# Mutating a nanobody against a Sandaracinus amylolyticus DUF3828 domain-containing protein

Target, the DUF3828 domain-containing protein: MRRELIAIAVLGMVACDAPRGVDARFSTPEHTIETLLASYGLEDATQEDIRARMAAHERFELRDRASFEACFADLPPGPVGEGLAGWVLGAIAAGRDELRVEIFGDRATVAPREGVRIAMRREDGAWRIVLDESVPSDVRRALDVVAERHDRRAREQGLPTE

Starting nanobody (both chains numbered sequentially): QVQLVESGGGLVQAGGSLRLSCVVSGSSGNVLAIGWYRQAPGKQRELVAAIVLGRIPFYVDSVKGRFTISKDNAKKTVYLQMNSLKPEDTADYFCNLGWSFGSPLSVWGQGTQVTVSS

All complexes here were modelled, so the structures and binding outcomes are predictions rather than measurements.

## L53Y

The starting nanobody, the first template, had no reliable pose, so its CDR2 residue L53 had no assignable contacts. Relative to the template, L53Y weakened the predicted association. The variant could not be placed reliably either, leaving the loss unexplained.

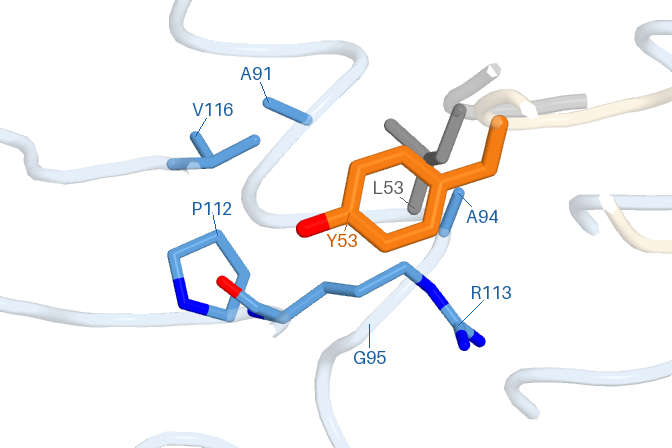
L53Y, with the old side chain in gray, the new one in orange and target residues including A91, A94 and R113 in blue. Here and below, any dashes link polar atoms that lie close in one sampled model; the description keeps to bonds found in a majority of the models.

## L32F/G54E/V107E

These mutations changed one residue in each CDR, none with known partners. Were the binder to take on all three, the expected result would be a loss of binding. No dependable pose emerged to show why.

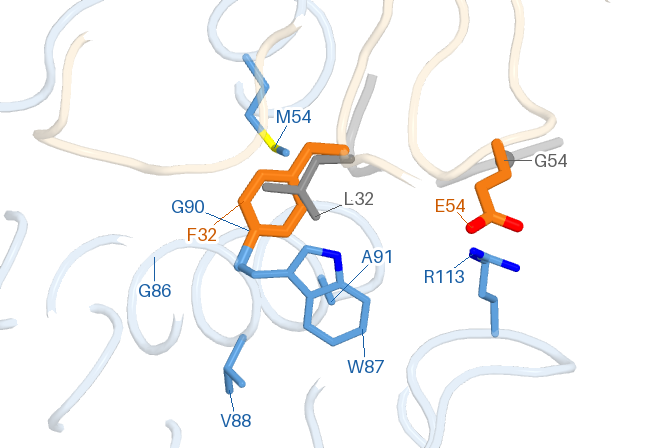
L32F and G54E with target M54, W87, A91 and R113.

## N30D/G54V/F58G

Binder N30 in CDR1 and G54 and F58 in CDR2 also lacked defined contacts. Modelling N30D/G54V/F58G suggested poorer binding. Charge, bulk and flexibility changed together, and the uncertain pose could not separate their effects.

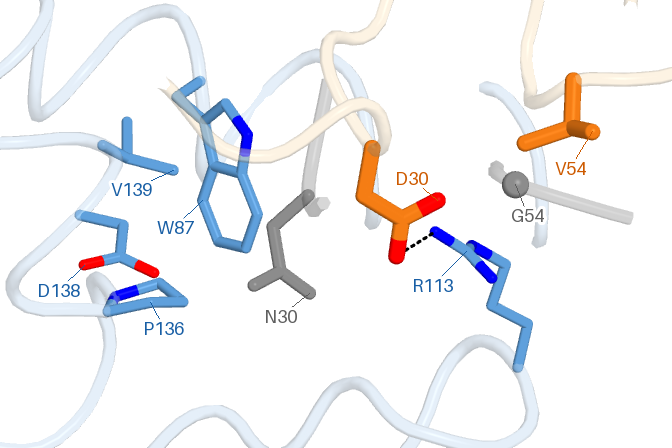
N30D and G54V with target W87, R113, P136 and D138.

## L53K/W99I/F101L

This variant put a charge in CDR2 and replaced two CDR3 aromatics, all with unknown partners. Predicted affinity was compromised. There were no trustworthy contacts to interpret.

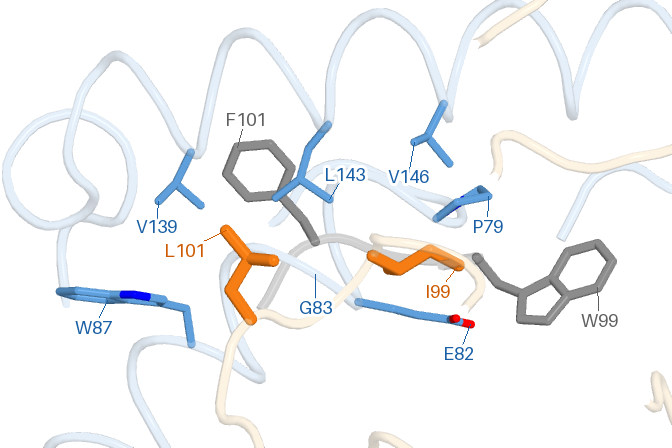
W99I and F101L with target W87, L143 and V146, the old binder laid onto the new pose.

## S100L

Leucine replaced a small polar CDR3 residue whose contacts were undefined. Set against the template, the S100L variant was a weaker predicted binder. Added bulk or the missing hydroxyl may have mattered, though the pose remained uncertain.

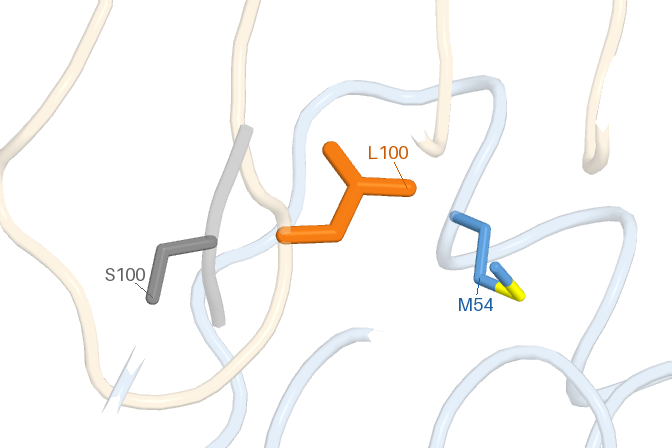
S100L with target M54, the old binder laid onto the new pose.

## G102L

This mutation gave a side chain to a CDR3 glycine with no established partners. The prediction for G102L: essentially no change in binding. The pose stayed unresolved, and the starting sequence remained the template.

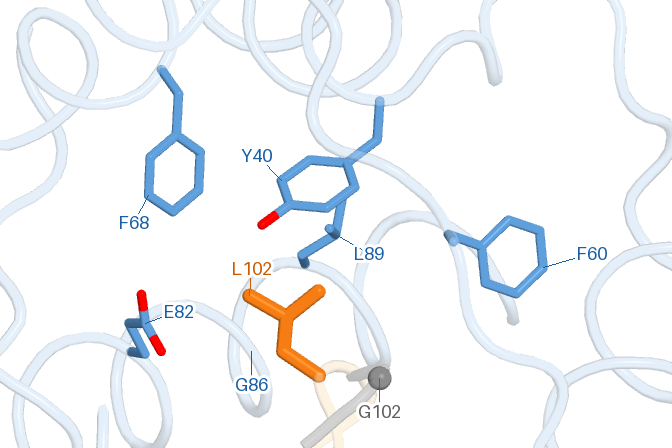
G102L with target Y40, F60, E82 and L89.

## F101V

Valine replaced the larger F101 in CDR3, whose contacts were likewise unknown. F101V strengthened the predicted association and became the template.

The complex now had a credible pose. Binder V101 nestled against target M54, F60, G86, L89 and G90, and formed a backbone-to-backbone hydrogen bond with G86. A compact hydrophobe probably suited this nonpolar patch by letting the loop approach the target helix closely.

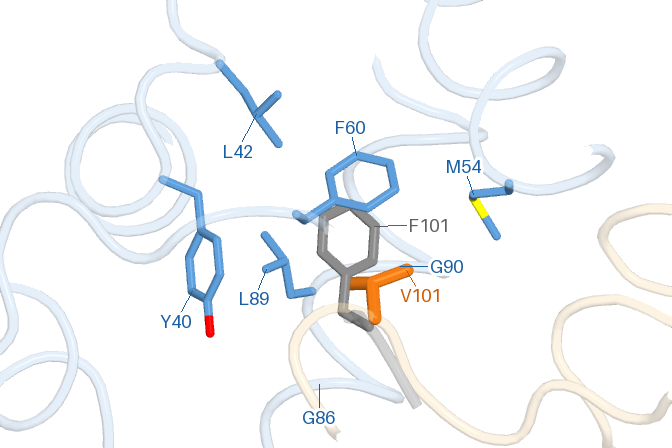
F101V with target M54, F60, G86, L89 and G90.

## L97F/G102V/L105A

In CDR3, L97 grazed target H57, G102 grazed Y40 and F60, and L105 lay against P79, L143, V146, A147 and H150. Adopting L97F/G102V/L105A would be expected to cost binding. The pose became unreliable, perhaps because alanine could not cover leucine's largely hydrophobic patch, although the other mutations may have contributed.

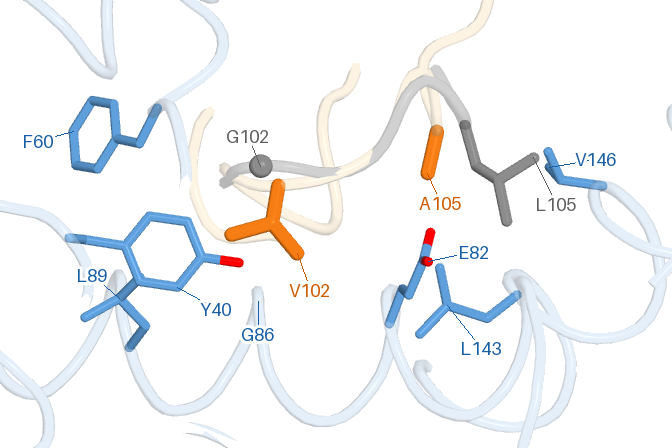
G102V and L105A with target Y40, F60, L143 and V146.

## L105F/S106L

Binder L105 covered that same patch, while neighbouring S106 only brushed target V146. Modelling L105F/S106L pointed to poorer binding. No new contacts could be assigned, but two larger side chains may have crowded CDR3.

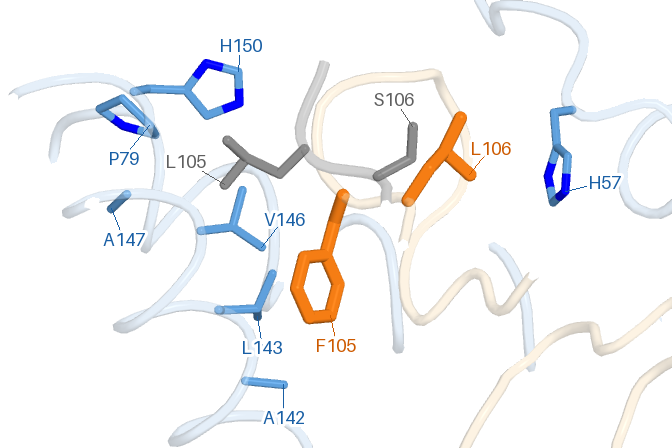
L105F and S106L with target H57, L143, V146 and H150.

## L53R/S100Y/G102N

Binder L53 rested on target A91 and A94, its backbone hydrogen-bonded to R113. Binder S100 sat against target G83 and G86 and hydrogen-bonded to the backbone of G83 and W87, while G102 skimmed Y40 and F60.

Predicted affinity for L53R/S100Y/G102N was severely compromised, and the pose was no longer dependable. Tyrosine in serine's snug site was a plausible cause, though it was not isolated.

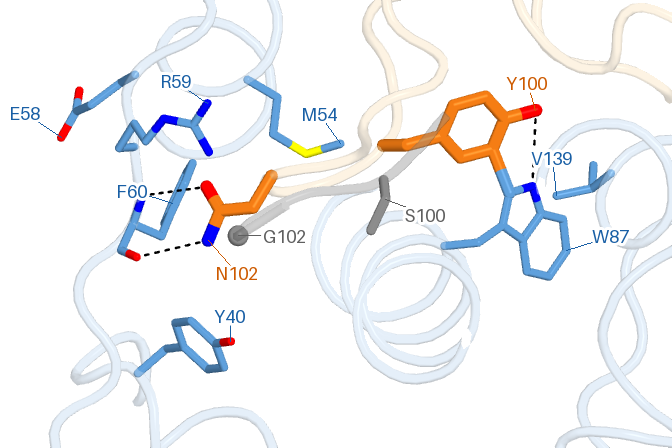
S100Y and G102N with target Y40, M54, F60 and W87.

## L32R/V52W

L32 in CDR1 contacted target M54, W87, G90 and A91, and V52 in CDR2 contacted M54 and A55. Against the template, L32R/V52W was computed to be a weaker binder. It had no convincing pose; this nonpolar surface may have tolerated the charge or the bulky indole poorly.

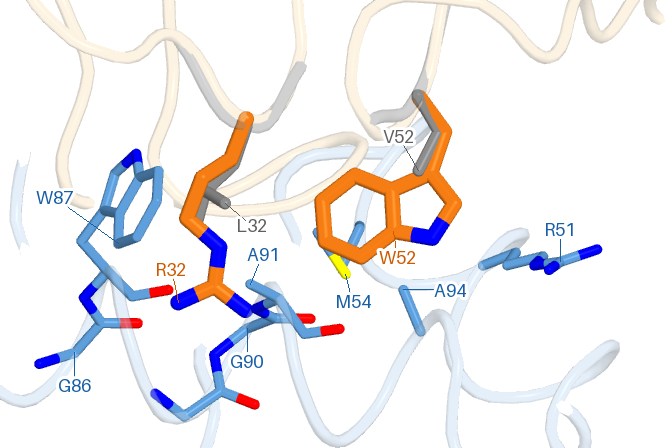
L32R and V52W with target M54, W87 and A91, the variant laid onto the earlier design's pose.

## G98P

G98 in CDR3 made only marginal contact with target H57. The prediction for G98P: a much worse binder. The pose became uncertain, and so light a contact hardly explained the drop. Proline restricts the backbone and removes its NH, so it may have distorted the loop.

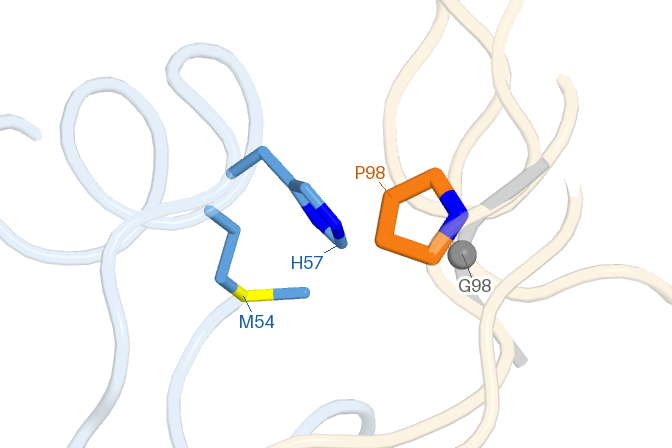
G98P with target M54 and H57.

## S100E

Binder S100 hydrogen-bonded to the target backbone at G83 and W87. Relative to the template, S100E greatly weakened the predicted association. No reliable pose remained. Target glycines G83 and G86 leave the helix backbone accessible to a short hydroxyl side chain, whereas glutamate was probably too long and could not donate a hydrogen bond.

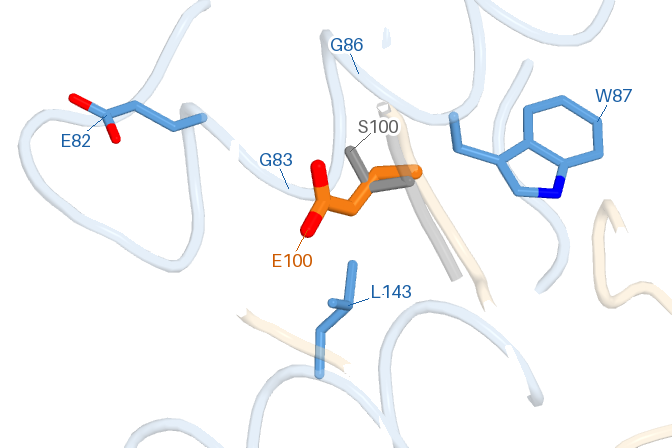
S100E with target E82, G83, G86 and W87.

## L53A/G98R

Binder L53 leaned on target A91 and A94, while G98 just reached H57. Were the binder to take on L53A/G98R, the expected result would be a large improvement in binding. Both mutations joined F101V in the template.

R98 lay against target H57 and hydrogen-bonded to the backbone of M54 and E58, while A53 kept only light contact with target A94 and R113. Binder R55 no longer sat near the like-charged target R113, and binder N30 lost its contacts with P136 and D138. Arginine's reach to backbone carbonyls and reduced repulsion could both have helped, but neither mutation was tested alone.

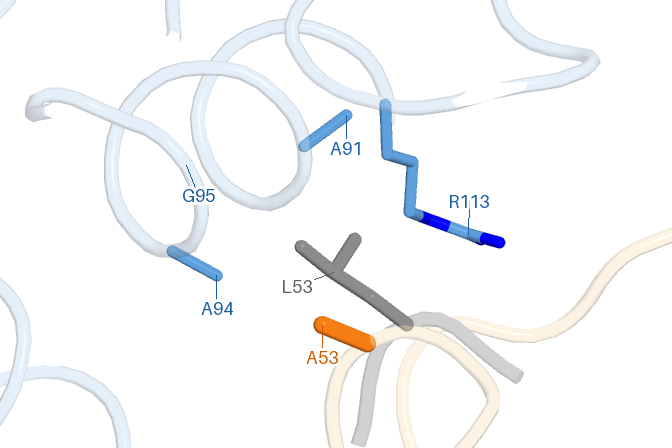
L53A with target A91, A94, G95 and R113.

## G29E/I56G/F58T

G29 in CDR1 brushed target D138 and V139. In CDR2, I56 brushed target R51, and F58 lay across R51, A52 and A55. Modelling G29E/I56G/F58T suggested far poorer binding, with no dependable pose. Possible causes included losing the aromatic ring, loosening CDR2 and placing a negative charge near target D138.

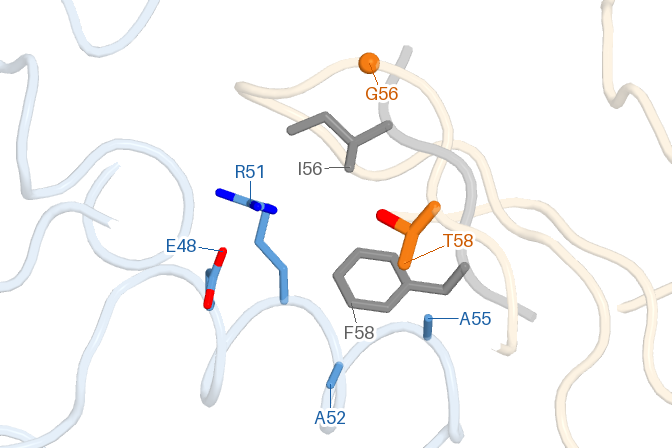
I56G and F58T with target E48, R51, A52 and A55.

## F58Y/W99L/S103F

Binder F58 covered target R51, A52 and A55. In CDR3, W99 met target A142, L143 and V146, and S103 lightly touched E82 and G83. Predicted affinity for F58Y/W99L/S103F was improved, and it became the template.

Y58 kept the ring's contacts and added a hydrogen bond to target E48, L99 retained tryptophan's partners, and F103 reached target P79 and H150. Elsewhere, binder S27 met target D138 and N30 regained P136 and D138, while L105 lost A147 and H150, and V107 lost V146. The added hydroxyl and new aromatic packing plausibly outweighed those losses, though no single mutation could be credited.

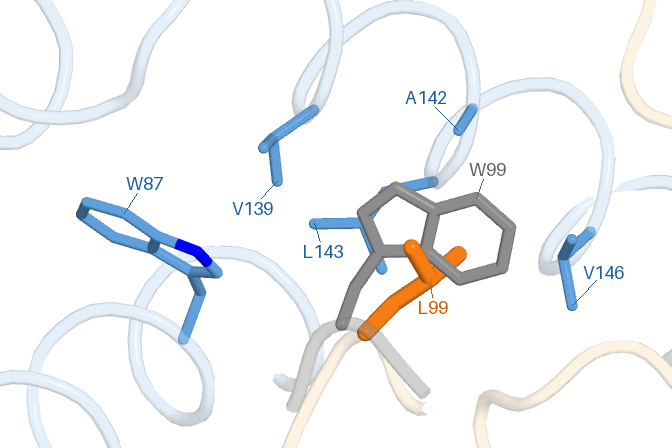
W99L with target A142, L143 and V146.

## L32V/A33Y/S100F

In CDR1, L32 rested against target W87, G90 and A91, and A33 grazed M54; binder S100 still bonded to the target backbone. Set against the template, L32V/A33Y/S100F was a far weaker predicted binder. Its pose was unreliable. The loss fitted a need for serine at 100, as every replacement there had suggested, but the CDR1 mutations may also have hurt.

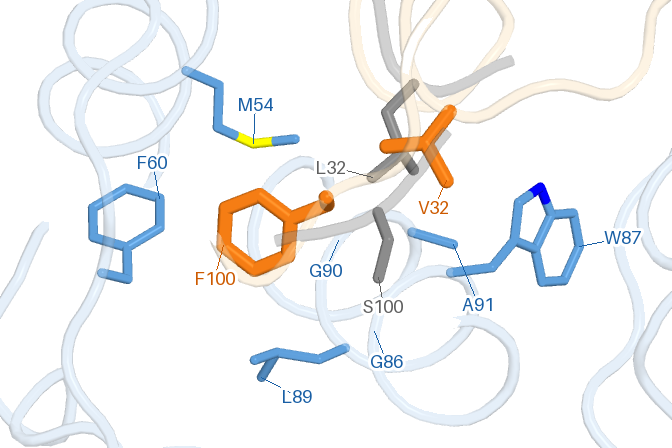
L32V and S100F with target G86, W87, G90 and A91.

## What this target wants from a binder

The best design carried L53A/F58Y/G98R/W99L/F101V/S103F and was predicted to bind far better than the start, with a confidently modelled interface.

Final sequence: QVQLVESGGGLVQAGGSLRLSCVVSGSSGNVLAIGWYRQAPGKQRELVAAIVAGRIPYYVDSVKGRFTISKDNAKKTVYLQMNSLKPEDTADYFCNLRLSVGFPLSVWGQGTQVTVSS

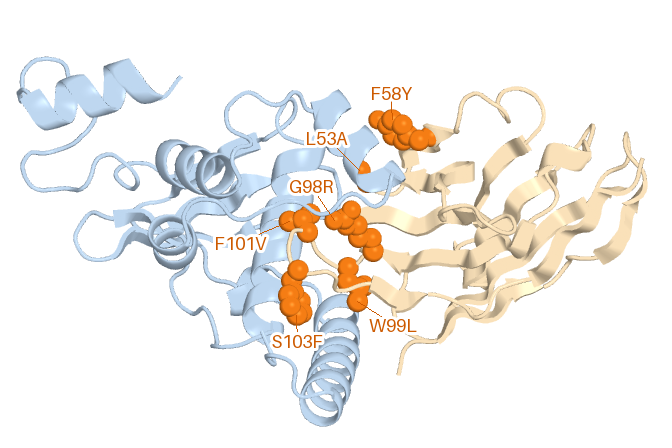
The final complex, with the target in pale blue, the binder in pale orange and the mutated side chains as orange spheres.

The predictions favor a close fit between CDR3 and the target helix around G83 and G86: serine at binder position 100 to hydrogen-bond to its backbone, and a compact valine at 101 against target F60 and L89. These positions had the clearest support from single mutations.

With less certainty about individual contributions, they favor a long hydrogen-bond donor, R98, reaching the backbone of target E58, and hydrophobic L99, F103 and L105 covering target P79, A142, L143, V146 and H150. In the other loops, they favor aliphatic L32 against target W87, a small residue at 53, and V52 and aromatic Y58 against target R51 and A55, with the tyrosine bonding to E48. Framework Y37, L47 and W108 add contacts with target A55 through H57.

The predictions argue against larger residues at binder position 100, phenylalanine at 101, proline at 98 and tyrosine at 53. Replacing L32 or L105, putting a positive charge at 53 or removing the ring at 58 also looked unfavorable, although those changes were only tried in combinations.